The surface in question is a patch on transcription elongation factor GreA from Candidatus Jorgensenbacteria, where loops, strands and the start of a helix bring together isoleucines, prolines and aromatic residues, along with several charged side chains. The binder covering it is a nanobody, and residues are numbered sequentially along each chain.

Target: MGAETGQRKISLGDTVKIKFENGEIKSYTVVSSDKTDPGNGFISDMCPIGRAVIGATAGEKKKYTIHGKETGLEIVEIFKK

Starting nanobody: QVQLVESGGGSVQAGGSLRLSCAASGTFSKFYGVGWFRQAPGKEREGVAALSLVDGATYYADSVKGRFTVSLDNAKNTVYLQMNSLKPEDTALYYCAANRDYLEDPLSPSEYSYWGQGTQVTVSA

Predicted complex (target, then binder):
């Protein structure tokens, strides 16, 4: 179920499982800036990872920049909530 | 109000090791990152090591790579700086710092809003 159907796009409140370029897999719940808890995986839709994943679907590869370097992630799975 | 308190500083001979600790009165999970900074007399404060709380990435100044390691112990809510192979030029007041907003450059002191009081590290030749 992908973004093309309009049903499986990442939006606020969703949890996303991400695979980083180094192969590590982590899960994040995307929240509004007033509800962030980054160390427990609650990240803002305004931070680089959050911006990269909002509106994306499973299987998409996205890029983001940190410390002046561009890097990538792959959306492995989306848990709507 | 979150307070950061450094400990573990002291005097050591060149080649020695020290481990600095940074404890927070609140939880570190609310921060995007935590960094260690140092300031020697007559010099500007400089970034030493930093840890991203989003993805666990670590950042080091070139002068300390391979010698210093930053880590987080979630159970103790404490960030550590393990300093090995210390040199006289590592002598400085060391600060722990944290920030609640995204950090573009984790080693830049200007991006951090929460600071500890510092702990002195002195390395004699």
């Amino acid at each position: 179920m992908g973004a093309e159907t309009g049903q499986r796009k990442i939006s606020l409140g969703d949890t996303v499982k991400i695979k980083f370029e180094n192969g590590e897999i982590k899960s994040y719940t995307v929240v509004s800036s007033d509800k962030t808890d980054p160390g427990n995986g609650f990240i803002s839709d305004m931070c680089p990872i959050g911006r990269a994943v909002i509106g994306a679907t499973a299987g998409e590869k996205k890029k983001y920049t940190i410390h002046g370097k561009e890097t990538g992630l792959e959306i492995v799975e989306i848990f709507k909530k | 109000q979150v307070q950061l308190v450094e400990s573990g500083g002291g005097s050591v001979q060149a080649g020695g090791s020290l481990r600095l600790s940074c404890a927070a009165s609140g939880t570190f999970s609310k921060f995007y990152g935590v960094g260690w900074f140092r300031q020697a007399p007559g010099k500007e404060r400089e970034g030493v090591a930093a840890l991203s709380l989003v993805d666990g990435a670590t950042y080091y100044a070139d002068s300390v790579k391979g010698r210093f390691t930053v880590s987080l112990d979630n159970a103790k809510n404490t960030v550590y700086l393990q300093m090995n192979s210390l040199k006289p030029e590592d002598t400085a007041l060391y600060y722990c710092a944290a920030n609640r907003d995204y950090l573009e450059d984790p080693l830049s002191p200007s991006e951090y809003s929460y600071w500890g009081q510092g702990t002195q590290v002195t390395v004699s030749a």

Every structure and effect described here comes from computational prediction, not from measurement. Each trial modifies the reference, meaning the best nanobody so far, and is compared with it.

Trial 1 combines Y32->F in CDR1 with L53->R in CDR2. Y32 rests against target P38 and C47, while L53 only grazes target P38 and G39. The predicted call: worse. The variant has no reliable placement on the target, and the loss of a hydroxyl cannot be separated from the arrival of a long, charged side chain.

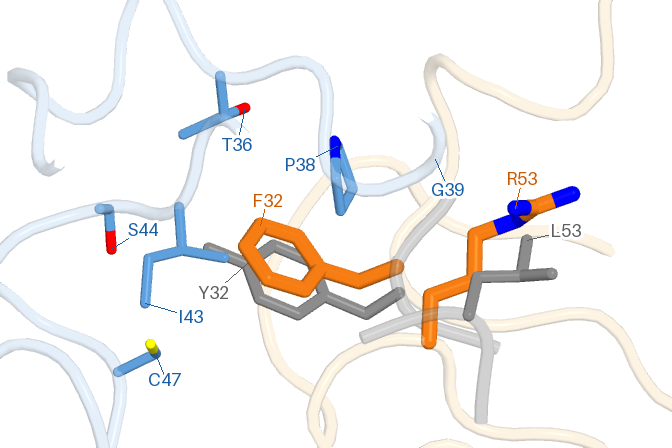
Y32->F and L53->R near target P38, G39 and C47, with old side chains gray, new ones orange and target residues blue. Here and below, any dashes link polar atoms that lie close in one sampled model; the discussion ignores those that don't recur across predictions.

Trial 2 makes Y59->E in CDR2, where the tyrosine lies against target H67. It seems from the prediction that this variant binds less strongly than the reference. Its pose is uncertain, though a charged group may be a poor replacement at a packing contact.

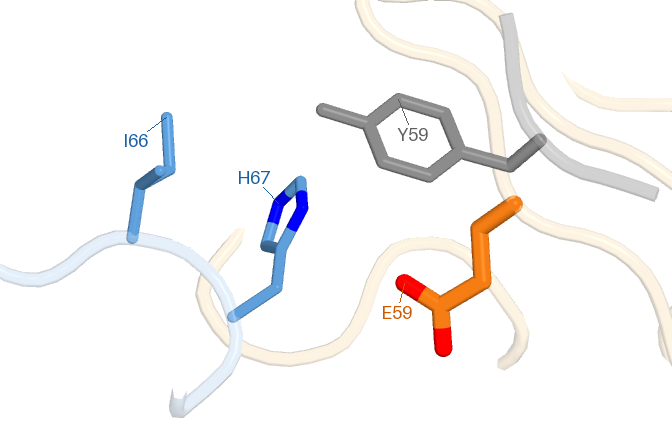
Y59->E beside target I66 and H67.

Trial 3 pairs Y59->P with D105->E in CDR3. Both original residues meet target H67, Y59 through packing and D105 through a hydrogen bond. Predicted affinity is essentially unaltered, and neither substitution is kept. There is no dependable pose to explain why the pair is tolerated.

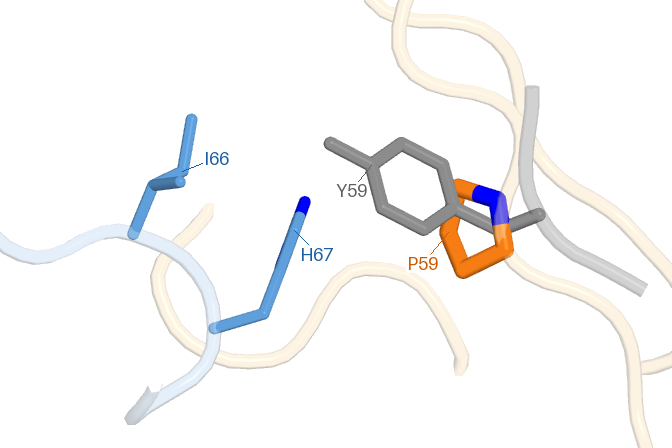
Y59->P beside target I66 and H67.

Trial 4, Y32->W, enlarges the ring that sits on target P38 and C47. The computed call is worse. The new contacts cannot be assigned with confidence, but the indole may be too bulky for this spot.

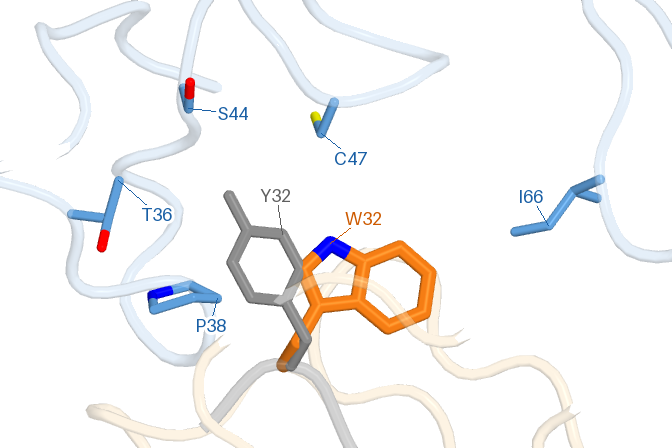
Y32->W near target P38, S44 and C47.

Trial 5, Y102->A, removes a CDR3 ring that leans on target P48. This variant is predicted to bind far more strongly and becomes the reference. A102 touches target C47, and its neighbors gain contacts: E104 forms a salt bridge with target R51, D105 packs against target H67, and P106 meets target I66. The tyrosine may have been keeping the rest of CDR3 from settling onto the surface.

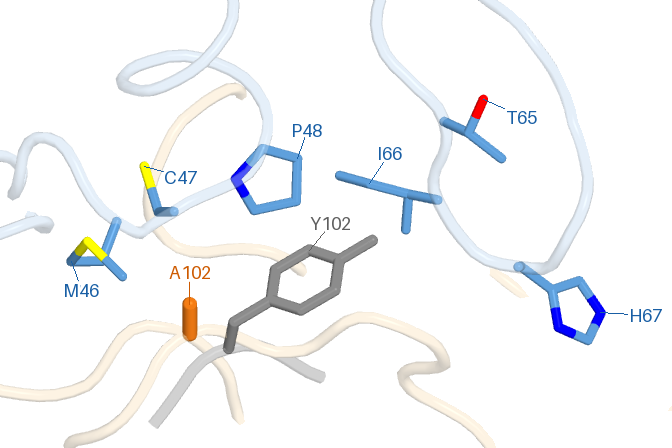
Y102->A with target C47, P48, I66 and H67.

Trial 6 is Y59->W, at a tyrosine that now contacts both target I66 and H67. Predicted affinity is severely compromised. No convincing pose emerges, so crowding by the larger ring is only a guess.

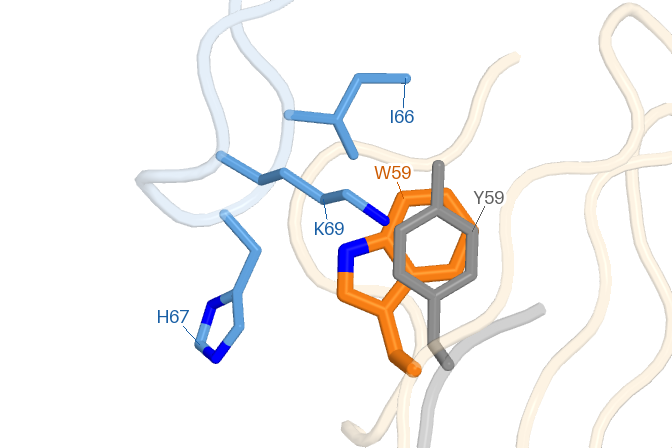
Y59->W near target I66, H67 and K69.

Trial 7 makes V54->L in CDR2. The valine touches target Y28 and I43, and its backbone hydrogen-bonds to that same tyrosine. The predicted call is better, so L54 is carried forward. Leucine keeps the backbone bond and reaches target I43, C47, P48 and I49, which suggests that its extra length fills this nonpolar patch more completely. Elsewhere, binder S29 gains a hydrogen bond to target N40, and binder D55 meets target F20.

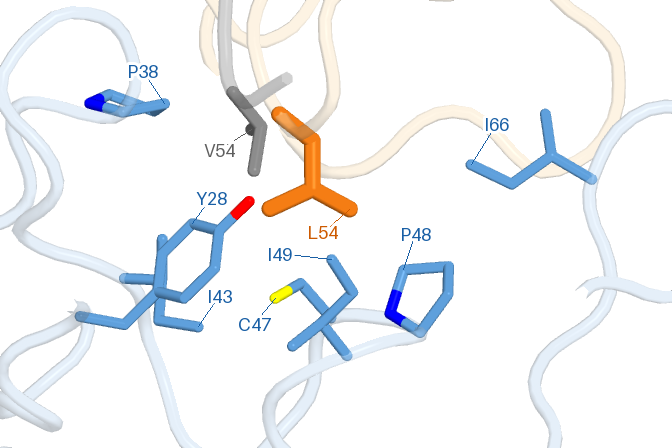
V54->L among target Y28, I43, C47, P48 and I49.

Trial 8 combines F28->I in CDR1 with G56->D in CDR2. Neither original residue has a consistent target contact. The modelled variant seems to bind more strongly, and both substitutions enter the reference. I28 still has no lasting partner, whereas D56 forms a salt bridge with target K26. That charge pair is a plausible reason, but neither substitution is tested alone.

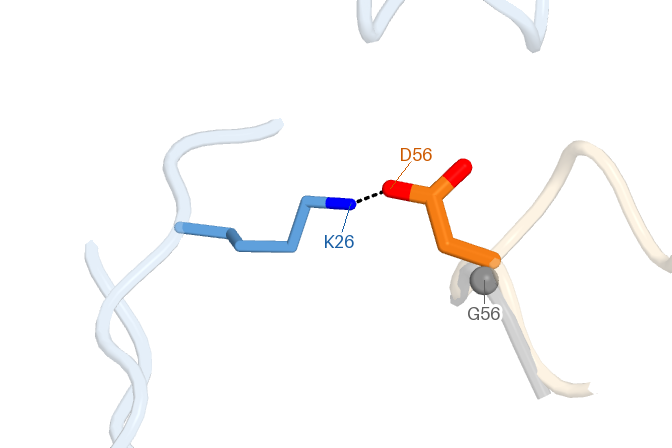
G56->D beside target K26.

Trial 9 joins L54->I with Y59->W. The leucine covers target I43, C47, P48 and I49, and the tyrosine covers target I66 and H67. Expected affinity is heavily compromised. I54 touches target P38, I43 and I49, while W59 trades target H67 for K69. Binder Y32, D55 and L107 also lose contacts with target S44, Y64 and H67, respectively. Either substitution could be responsible.

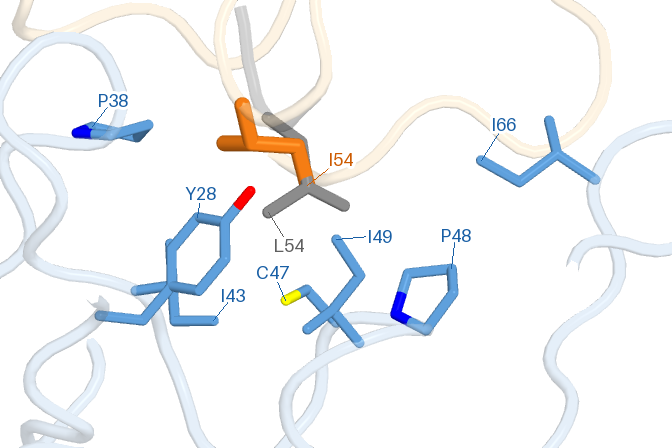
L54->I with target P38, I43 and I49.

Trial 10 applies L54->I alone, replacing the leucine on that same nonpolar patch. The computed call: far worse. Isoleucine retains the backbone bond to target Y28 but packs against only that residue and target I43, and binder D55 stops packing against target Y64. Branching closer to the backbone probably gives it a less suitable shape, despite having the same atoms as leucine.

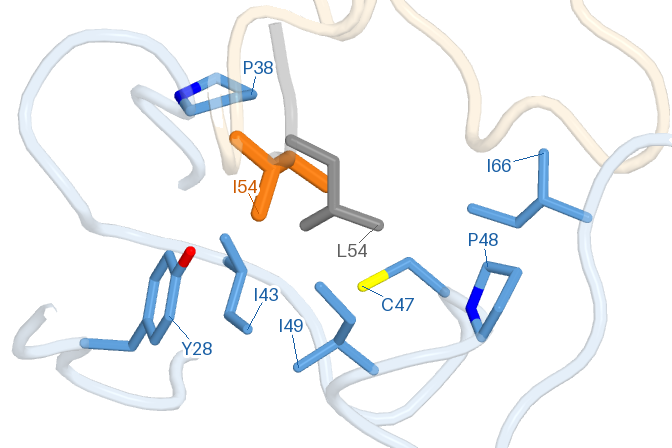
L54->I among target Y28, I43, C47, P48 and I49.

Trial 11 applies Y59->W alone, again changing the ring on target I66 and H67. In the prediction, this variant binds far less strongly than the reference. W59 merely brushes target H67, binder L107 loses that histidine, and binder D55 loses its packing with target F20 and Y64. The bigger ring appears to disturb the seating of both CDR2 and CDR3.

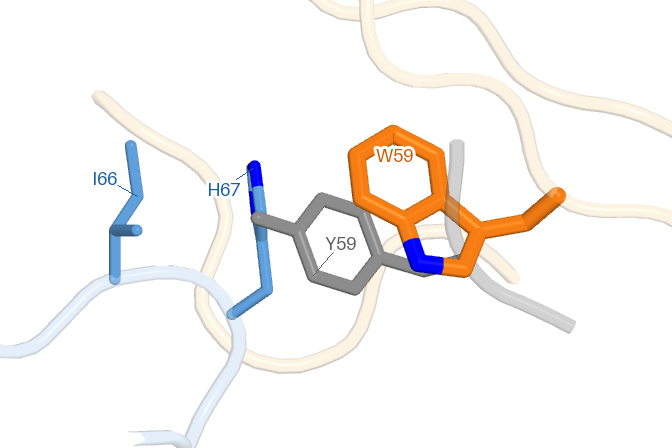
Y59->W beside target I66 and H67.

Trial 12, L54->V, shortens the side chain spanning target I43, C47, P48 and I49. Predicted affinity is compromised. Valine keeps the backbone bond but contacts only target Y28 and I43, and the packing of binder D55 against target Y64 disappears. This mirrors trial 7 and supports the idea that reach matters here.

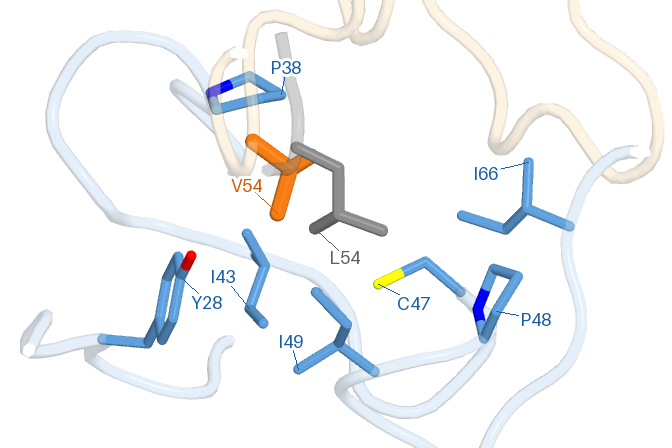
L54->V among target Y28, I43, C47, P48 and I49.

Trial 13 couples L54->I with D101->N in CDR3. L54 occupies the nonpolar patch, while D101 has no stable partner on the target. The modelled call is worse. I54 keeps the backbone bond and meets target I49 and I66, again missing target C47 and P48, and N101 remains unengaged. The contacts do not explain why the drop is milder than with isoleucine alone.

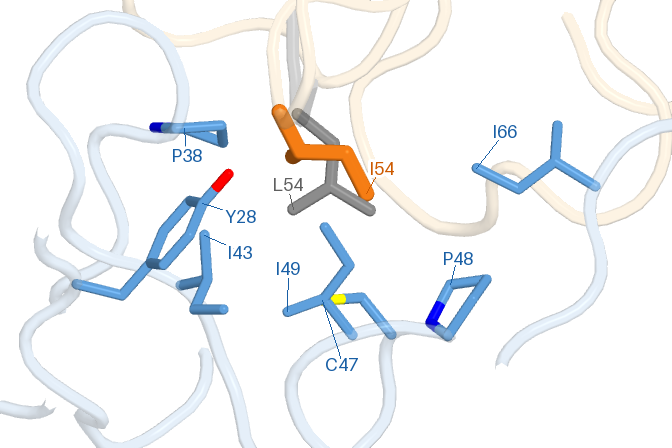
L54->I with target Y28, I49 and I66.

Trial 14 makes D105->S, where the aspartate both hydrogen-bonds to and lies against target H67. The variant is expected to bind less strongly than the reference. Serine holds no persistent contact, probably because it is shorter and lacks a carboxylate to engage the histidine.

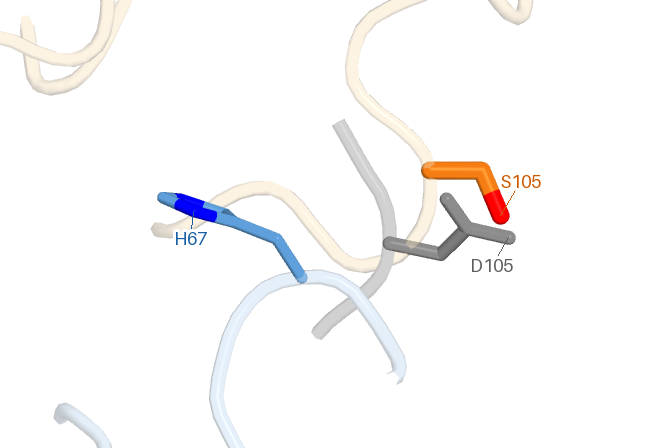
D105->S beside target H67.

Trial 15, L53->G, removes a side chain that now rests on target G39. Computed affinity is badly compromised. Glycine only skims target P38 and G39. Besides the lost packing, a more flexible backbone may position the neighboring L54 less well.

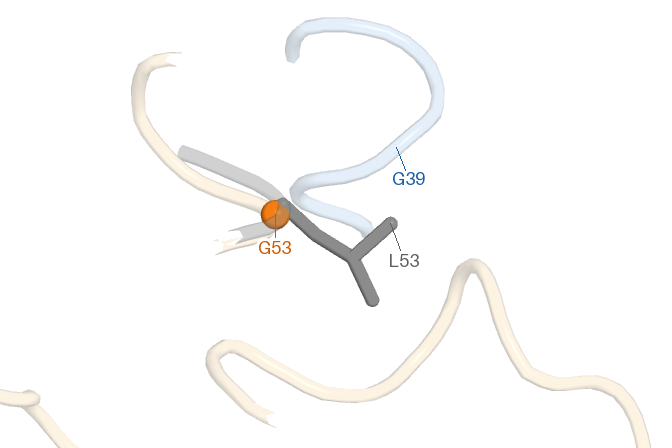
L53->G beside target G39.

Trial 16 is Y32->R. In the reference, the tyrosine lies against target P38 and C47 and hydrogen-bonds to both the backbone and side chain of target S44. The predicted call: far worse. The variant cannot be placed reliably, but a flexible cation is unlikely to reproduce that combination of ring packing and hydrogen bonding.

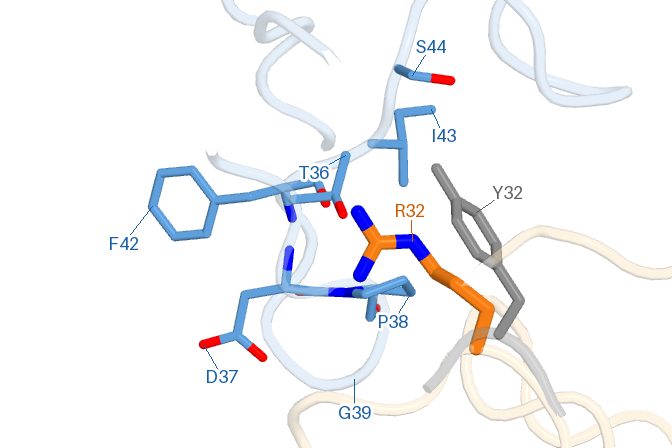
Y32->R laid onto the earlier design's pose, near target D37, P38 and S44.

Trial 17, D105->R, reverses the charge of the residue bonded to target H67. This variant seems, by computation, to bind far less strongly. R105 finds no regular partner, binder L54 exchanges target P48 for I66, and binder D55 loses target Y64, although binder Y59 gains a hydrogen bond to target H67. A long cation likely suits the histidine poorly and shifts the surrounding interface.

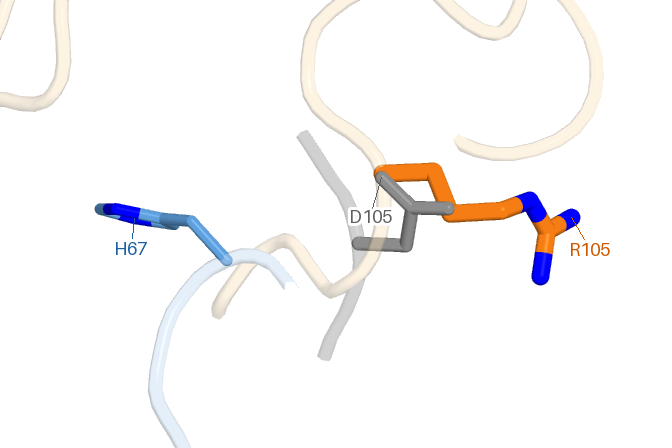
D105->R beside target H67.

Trial 18, D105->E, lengthens that same partner of target H67 by one carbon. Predicted affinity is about unaltered, and the reference keeps D105. Glutamate preserves the hydrogen bond, suggesting that the carboxylate matters more than its exact reach. Binder L103 picks up target I66, while binder A102 and L107 lose target C47 and H67, respectively.

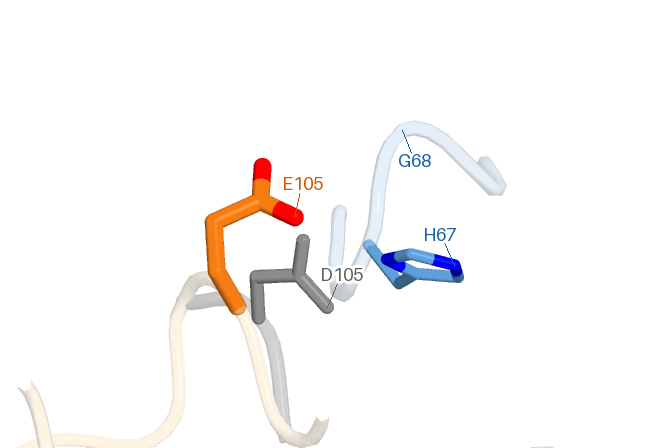
D105->E beside target H67 and G68.

The best design overall is the one from trial 8, which carries F28->I, V54->L, G56->D and Y102->A and is predicted to bind far better than the starting nanobody.

Its sequence: QVQLVESGGGSVQAGGSLRLSCAASGTISKFYGVGWFRQAPGKEREGVAALSLLDDATYYADSVKGRFTVSLDNAKNTVYLQMNSLKPEDTALYYCAANRDALEDPLSPSEYSYWGQGTQVTVSA

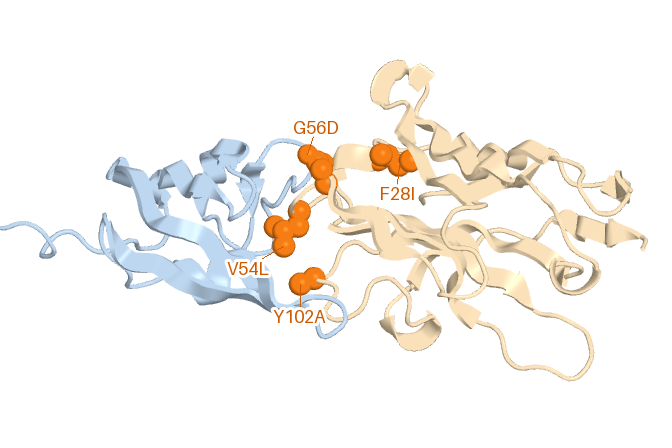
The whole final complex, with the target pale blue, the binder pale orange and side chains that differ from the start as orange spheres.

For this target, the predictions favor leucine at binder position 54 to cover target I43, C47, P48 and I49, supported by L53 against target G39. They favor tyrosine at 32, for target P38, S44 and C47, and at 59, for target I66 and H67. In CDR3, a small residue at 102 appears to let binder E104 reach target R51, and position 105 does best with either aspartate or glutamate facing target H67. An aspartate at 56 opposite target K26 is probably useful too, though it arrives together with I28. The substitutions to avoid, by the same predictions, are tryptophan at 32 or 59, glutamate at 59, arginine at 32 or 105, serine at 105, glycine at 53, and the beta-branched valine or isoleucine at 54.